# Designing a minibinder against a factor VIII-like target

The target is a coagulation factor VIII-like protein from Amniota, possibly a single domain of it: CSMPLGMESKSILNEQITASSWVDNVFATWSPFLARLNLKGRINAWRPEVDSTAEWLQVNFKKIVRVTGLITQGAKSAFTHMFVKEFSLSTSIDGQNWTSVLQHGEKQVFQGNHDYFQPVMNFLDVPFFAKYLRIHPLKWNKHIALRMEVLGCDNEQTDS

The starting binder has 86 residues: MITYEEPGEGLILIFDGKNFFADYESDGVKFRLHYDKDGNWYLYKEGVLILKSKDIRKVVKEAEKQDEELVNVLAEFVEYIKKNLN

Predicted structure:
């Protein structure tokens, strides 16, 4: 399964999208909930307050889903092209205990964007069941700026 | 000493040792942003001063009226100033 889980469509609500920080100044607010694939506008992506590898964007799916992939996209501001070149992922069932996505026993480094506008798709070798997903930028051009879509299927698990 | 950056076609950033300038052109309309040593912001449209203020929020509001992208240009100008003040 590789269906959009709702970033672009907005079925994932704004309050479900959070981050370590974001730029909020007199010029613009680059809020976490703007990290939606193909979002248009002058301010159309998430940007963390500082550009560092300690920053992350989080999606709370509110239920356990099967995650099979991720589409990432950058953004621009005036003449500055901003995009994430490399990133890692972590997942959680409870929002407290986080598991890094690994490749060969090491934190997997995914190849991201090469420009500010074209989406780049990454499929997971092994799908994850997760209630929460974090994307952790590792390398970027100029600034971290992110729009994205999560791919998977609605794998609702009931206690029944 | 003069520093100079041209981030892309239509924007030139200048520091002359005392004053900062951003020259921006959009659809044939020329704008200049100027920041002086006393902390005053100036916005010019086609060579005519349309706002002088020490309050960046007023500058943002006026820039937004003139051209939406000019607000992003102002943000880039501020980053250029910060880089060159130290």
């Amino acid at each position: 399964c590789s269906m959009p889980l709702g970033m672009e469509s907005k079925s994932i609500l704004n309050e479900q999208i959070t981050a370590s920080s974001w730029v909020d100044n007199v010029f613009a607010t680059w809020s976490p909930f703007l990290a939606r694939l193909n979002l248009k506008g002058r301010i159309n992506a998430w940007r963390p307050e500082v550009d560092s590898t300690a920053e992350w964007l989080q999606v709370n799916f509110k239920k356990i889903v099967r995650v099979t992939g991720l589409i990432t996209q950058g953004a621009k501001s005036a003449f500055t092209h901003m995009f994430v070149k490399e990133f890692s992922l972590s997942t959680s069932i409870d929002g407290q205990n986080w598991t890094s996505v690994l490749q060969h026993g090491e934190k997997q480094v995914f190849q991201g964007n090469h420009d500010y506008f074209q989406p780049v798709m990454n499929f997971l070798d092994v799908p994850f069941f997760a209630k929460y997903l974090r994307i952790h930028p590792l390398k970027w051009n100029k600034h971290i700026a992110l729009r994205m879509e999560v791919l998977g299927c609605d794998n609702e698990q009931t206690d029944s | 000493m003069i520093t100079y950056e041209e981030p892309g076609e239509g924007l030139i950033l200048i520091f002359d040792g005392k004053n900062f300038f951003a020259d921006y052109e959009s659809d044939g309309v020329k704008f200049r942003l100027h920041y002086d040593k006393d902390g005053n912001w100036y916005l010019y449209k086609e060579g005519v001063l349309i706002l002088k203020s020490k309050d960046i929020r007023k500058v943002v509001k006026e820039a937004e009226k003139q051209d939406e992208e000019l607000v992003n240009v102002l943000a880039e100008f501020v980053e250029y100033i910060k880089k060159n003040l130290n």

The target site combines loop residues N25, V26, F27, R42, I43, A78 and F79 with strand residues K76, S77, T80 and H81. The binder's first helix lies against target V26 and F27, its second helix runs past F27, R42 and A78 to T80, and its strands meet F79.

All structures here are computed rather than measured, so read every effect on binding as a prediction. Each variant is compared with the working design, the best one so far, and every change is made in the binder.

## 1. N72D

Is N72D harmful or helpful to the complex? Harmful, the prediction says. Binder N72, on the second helix, hydrogen-bonds to target R42 and rests against R42 and A78. Aspartate might seem a natural partner for arginine, yet the variant has no reliable placement on the target. The neutral amide, which can donate hydrogen bonds as well as accept them, may suit this spot better. N72 stays.

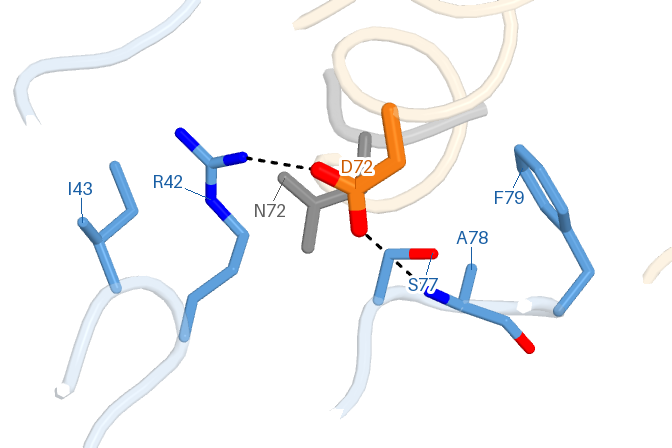
N72D beside target R42, I43, S77, A78 and F79, with the old side chain gray, the new one orange and target residues blue, as in all the close-ups. Each close-up shows one of several predicted models, with close polar atoms joined by dashes; the text follows the consensus of the predictions, so the two can differ.

## 2. Y4F, N19Y and V73I

What do Y4F, N19Y and V73I do to the strength of the complex? They are predicted to weaken it, and the binder's position becomes uncertain. Binder strand residues Y4 and N19 have no consistent target contact beforehand, while V73 on the second helix only grazes target A78 and F79. These contacts do not explain the loss, and none of the changes is kept.

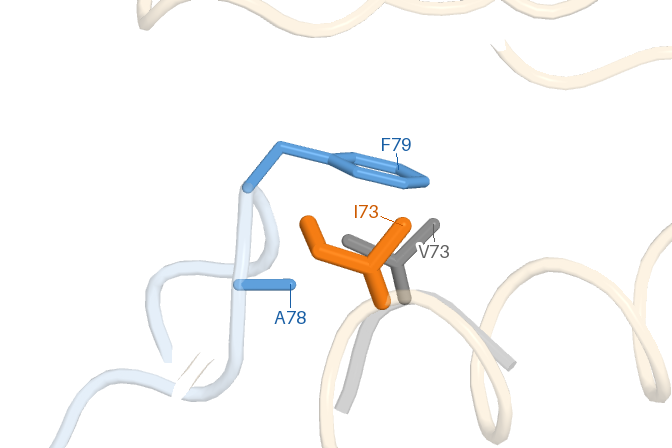
V73I beside target A78 and F79.

## 3. E76T

Should E76T be avoided? Yes, predicted binding drops sharply. From the second helix, binder E76 lies against target A78 and hydrogen-bonds to T80 and the backbone of F79. With threonine, no dependable complex emerges. Its short, branched side chain probably cannot reach those partners, and it is also less suited to a helix. E76 remains.

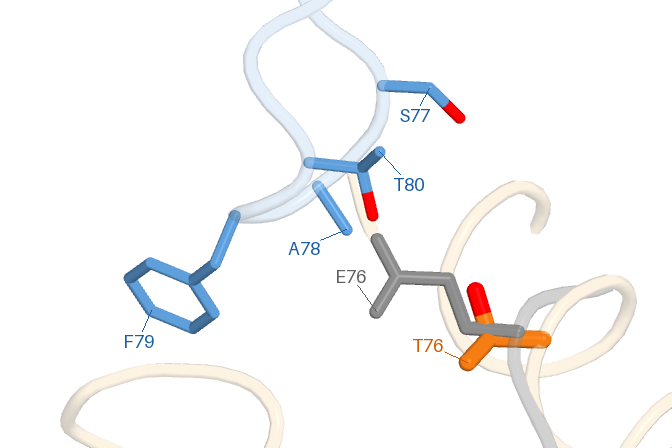
E76T beside target S77, A78, F79 and T80.

## 4. L74Q

Does L74Q help or harm the complex? It is predicted to do substantial harm. Binder L74 is part of the second helix's hydrophobic face against target F27. Glutamine puts a polar amide by that aromatic ring, likely a poor substitute for leucine's nonpolar surface, and the variant cannot be docked with confidence. The working design keeps L74.

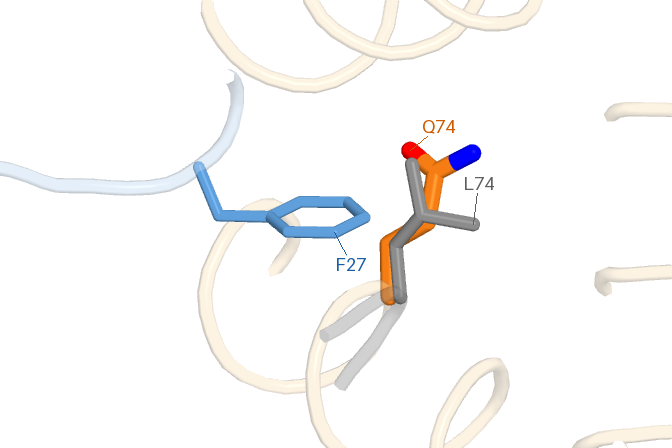
L74Q beside target F27.

## 5. A75K

What does A75K do to binding? It greatly weakens the modeled complex. Binder A75, next along the helix, also touches target F27, and lysine leaves no trustworthy binding arrangement. Either its length or its positive charge could be responsible, and this variant alone cannot separate them. The change is dropped.

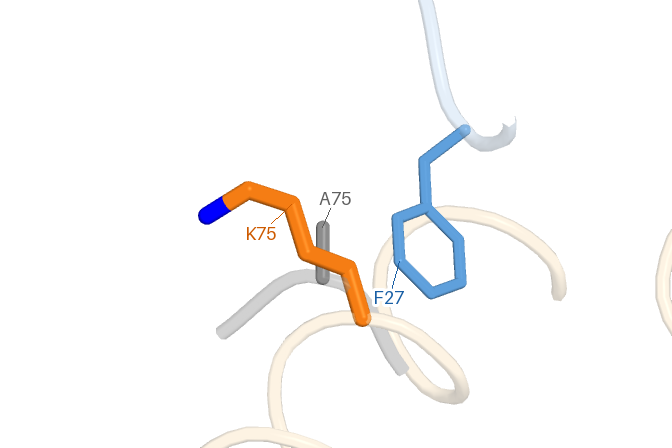
A75K beside target F27.

## 6. G10K, V29E and R57K

Should G10K, V29E and R57K be avoided? No, together they give a large boost to predicted binding. Their own contacts hardly differ. Binder position 10, on the second strand, still brushes target F79; position 29, on the fourth, still has no regular partner; and K57 on the first helix meets target V26 as arginine does.

The differences lie elsewhere. Binder Y4 and E9 now rest against target F79, and binder E6 forms a salt bridge with target K76, although binder E68 loses contact with target R42. Replacing a flexible glycine may help settle the strands against the target, but no single change can be credited. This variant becomes the working design.

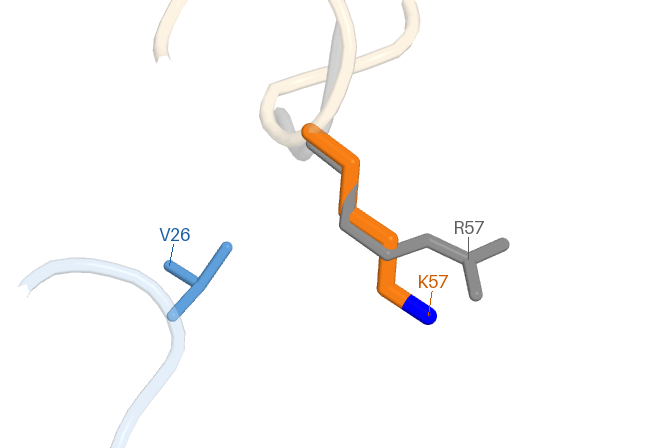
R57K beside target V26.

## 7. E9D, L74I and E76R

Are E9D, L74I and E76R harmful or helpful? Harmful, as modeled. In the working design, binder E9 makes a salt bridge with target K76. The shorter aspartate keeps touching target F79 but loses that bridge. Binder I74 still meets target F27, and the long R76 hydrogen-bonds to target T80 and the backbones of A78 and F79.

Nearby, binder E69 gains a hydrogen bond to the target's A78 backbone, while binder N72 trades one to the R42 backbone for one to S77. The missing salt bridge is a plausible cost, though it is not tested alone. The variant is set aside.

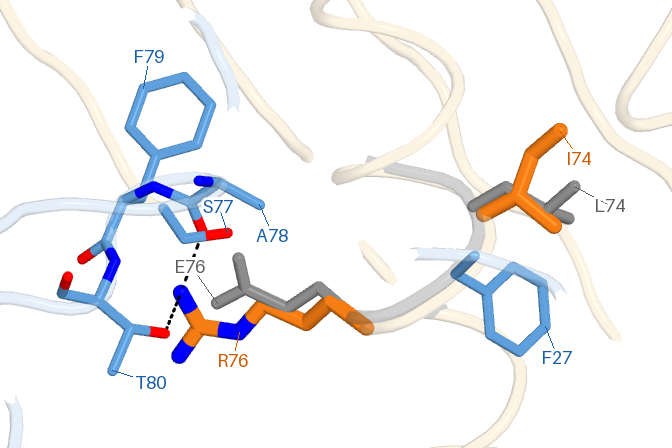
E76R and L74I beside target F27, S77, A78, F79 and T80.

## 8. L11F, E69L and V78I

How do L11F, E69L and V78I affect the strength of the complex? The prediction is a steep decline, with no convincing placement of the binder. Beforehand, binder L11 on the second strand sits against target F79. On the second helix, V78 sits against target F27 and E69 skims R42 and A78. Larger side chains at 11 and 78 may crowd the target's rings, but the loss of E69's charge could also matter. None is carried forward.

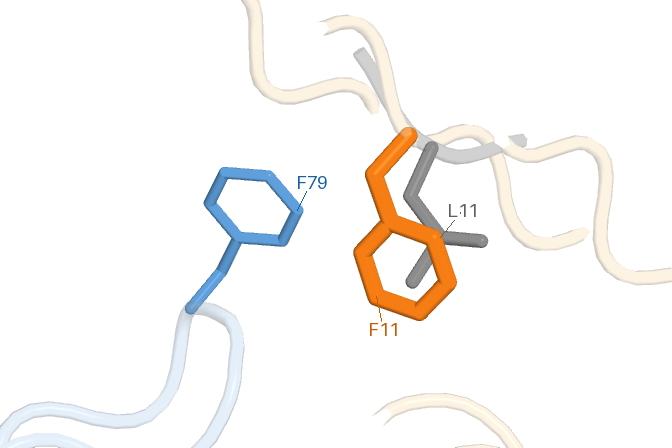
L11F beside target F79.

## 9. A75E

Is A75E a change to avoid? No, it improves predicted binding. Binder E75 maintains alanine's contact with target F27, and binder E68 regains its contact with target R42. There is evidently room for a longer side chain, which suggests that lysine's earlier trouble has more to do with charge than size. Glutamate may complement a site that includes R42 and K76, though it forms no salt bridge itself. E75 joins the working design.

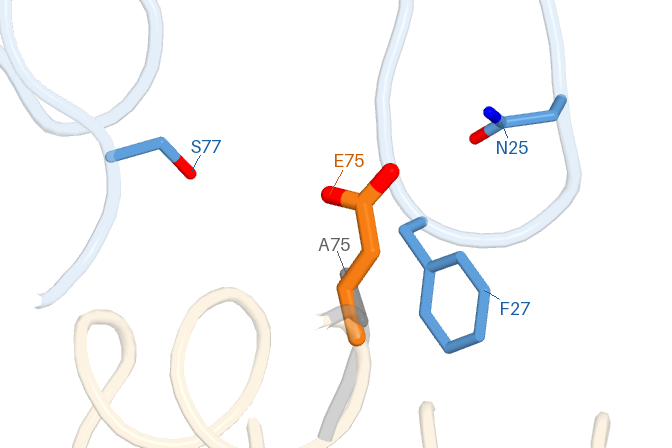
A75E beside target N25, F27 and S77.

## 10. E9A, E68Y and E69R

Do E9A, E68Y and E69R help or harm the complex? They are expected to harm it badly. Binder A9 still touches target F79 but cannot form a salt bridge with K76. On the second helix, Y68 lies against target R42 as glutamate does, while R69 loses the faint contact with R42 and A78. Binder N72 swaps packing for a hydrogen bond at target S77. Stripping negative charge from a surface facing lysine and arginine is a likely cause, and the glutamates stay.

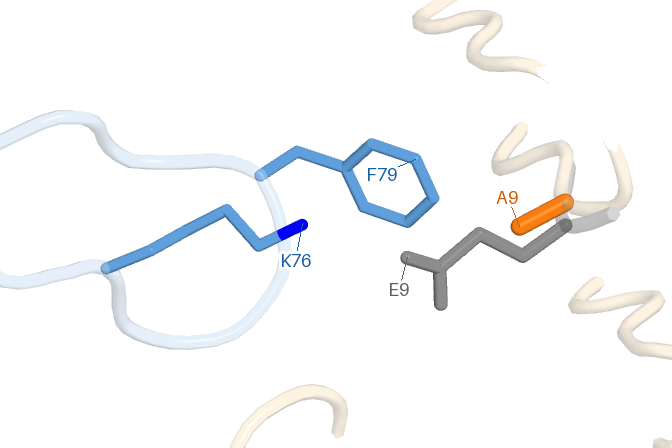
E9A beside target K76 and F79.

## 11. E5N

What does E5N do to the strength of the complex? Nothing notable is predicted. Binder E5, on the first strand, only brushes target F79, and asparagine makes no lasting contact. This peripheral glutamate seems to contribute little. With no clear gain, the working design is unchanged.

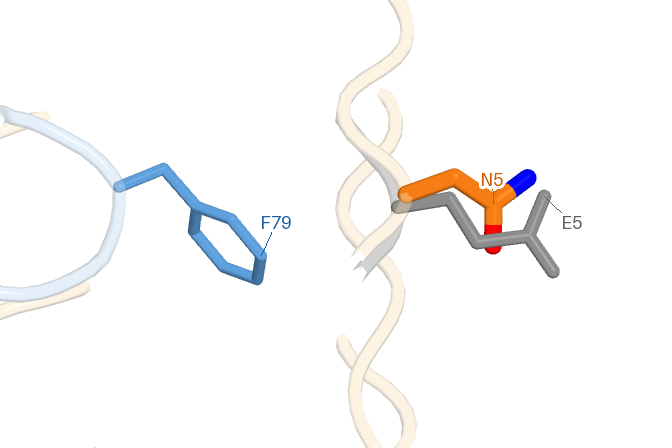
E5N beside target F79.

## 12. L11M, E69V and E75K

Should L11M, E69V and E75K be avoided? As a set, yes: computed binding falls a long way. Yet binder M11 still meets target F79, V69 still grazes R42, and K75 still lies against F27. Binder E68 and E76 even gain hydrogen bonds involving backbone, to target R42 and T80 respectively. The contacts therefore offer little explanation. The charge reversal at 75 is a suspect, given A75K, but the other changes may contribute. The variant is discarded.

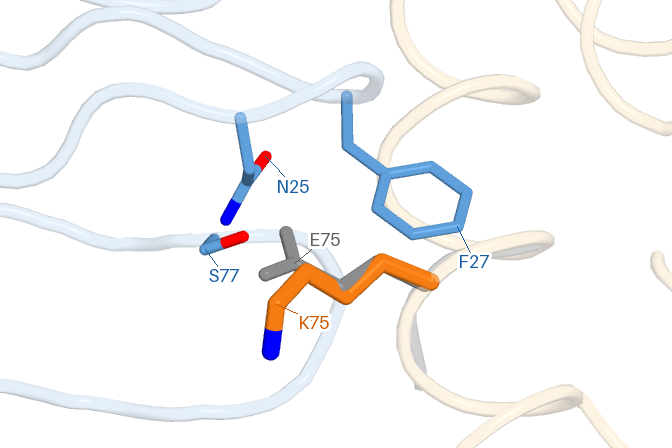
E75K beside target N25, F27 and S77.

## 13. Y4F

Is Y4F on its own harmful or helpful? Neither; the prediction is roughly neutral. Binder Y4 now rests on target F79, and phenylalanine preserves that contact, so the hydroxyl appears dispensable. This hints that N19Y or V73I accounts for the second variant's loss, although the working design has changed since then. Y4 is retained.

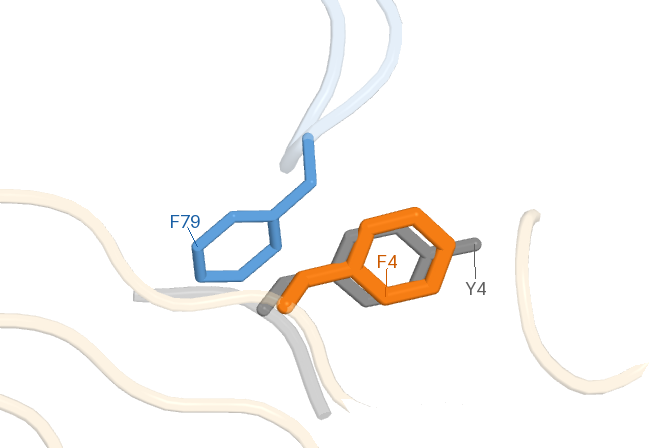
Y4F beside target F79.

## 14. L74S

What does L74S do to the complex? It is predicted to weaken it severely. Small, polar serine replaces the binder leucine that covers target F27, and no reliable binding mode remains. Glutamine has a similar effect, whereas isoleucine preserves the contact, so this position appears to need hydrophobic bulk. L74 stays.

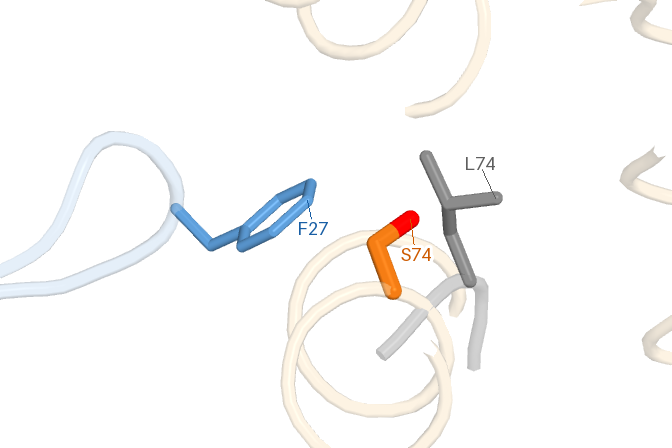
L74S beside target F27.

## 15. Y24K, E69Y and N72T

Should Y24K, E69Y and N72T be avoided? Together, yes, since modeled binding drops heavily. On the binder's third strand, lysine gives up Y24's contact with target F79. Binder Y69 now packs against target R42, while T72 keeps the hydrogen bond to R42 but no longer packs against it.

Binder E68 gains a backbone hydrogen bond with target R42, but binder E9 loses its salt bridge to target K76, and binder E76 its hydrogen bond to the F79 backbone. Removing the aromatic neighbor of F79 may loosen this whole region, though the changes cannot be judged separately. They are not kept.

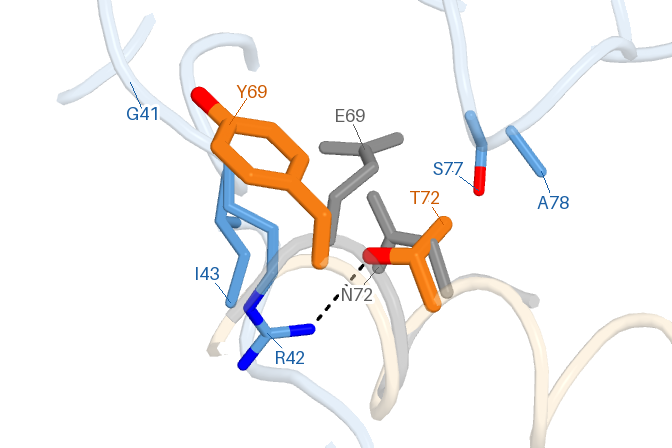
N72T and E69Y beside target G41, R42, I43, S77 and A78.

## What this target wants from a binder

The best design overall carries G10K, V29E, R57K and A75E: MITYEEPGEKLILIFDGKNFFADYESDGEKFRLHYDKDGNWYLYKEGVLILKSKDIKKVVKEAEKQDEELVNVLEEFVEYIKKNLN

Its interface is confidently modeled, and its predicted binding is far better than that of the start.

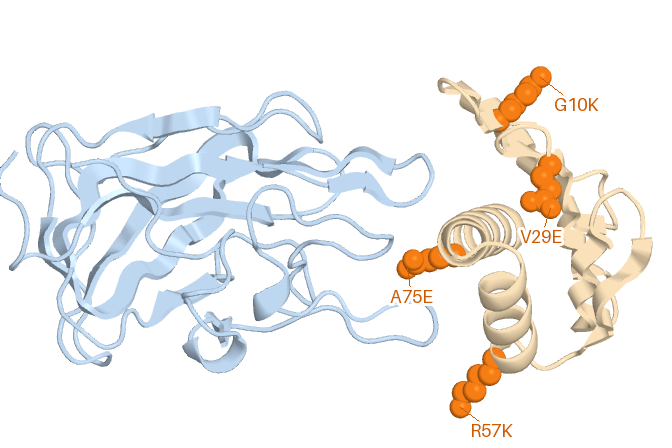
The whole final complex, with the target pale blue, the binder pale orange and side chains that differ from the start as orange spheres.

The predictions favor close cover for the target's two phenylalanines. Target F27 is surrounded by binder V60, V71, L74, E75 and V78, with K57 on neighboring V26. Position 74 needs a hydrophobic side chain, and position 75 does best with glutamate. Target F79 is met by binder Y4, E6, E9, L11 and Y24, and either tyrosine or phenylalanine serves at position 4.

Around these patches, the predictions favor acidic and polar side chains with enough reach. Binder E6 and E9 pair with target K76, and E6 also hydrogen-bonds to H81. Binder E76 hydrogen-bonds to target T80 and the F79 backbone, while neutral N72 hydrogen-bonds to target R42, with E68 alongside.

The single changes to avoid are glutamine or serine at 74, lysine at 75, threonine at 76 and aspartate at 72. Shortening E9, enlarging L11 or V78, and replacing E69 or Y24 also look unfavorable, but that evidence comes only from combined changes.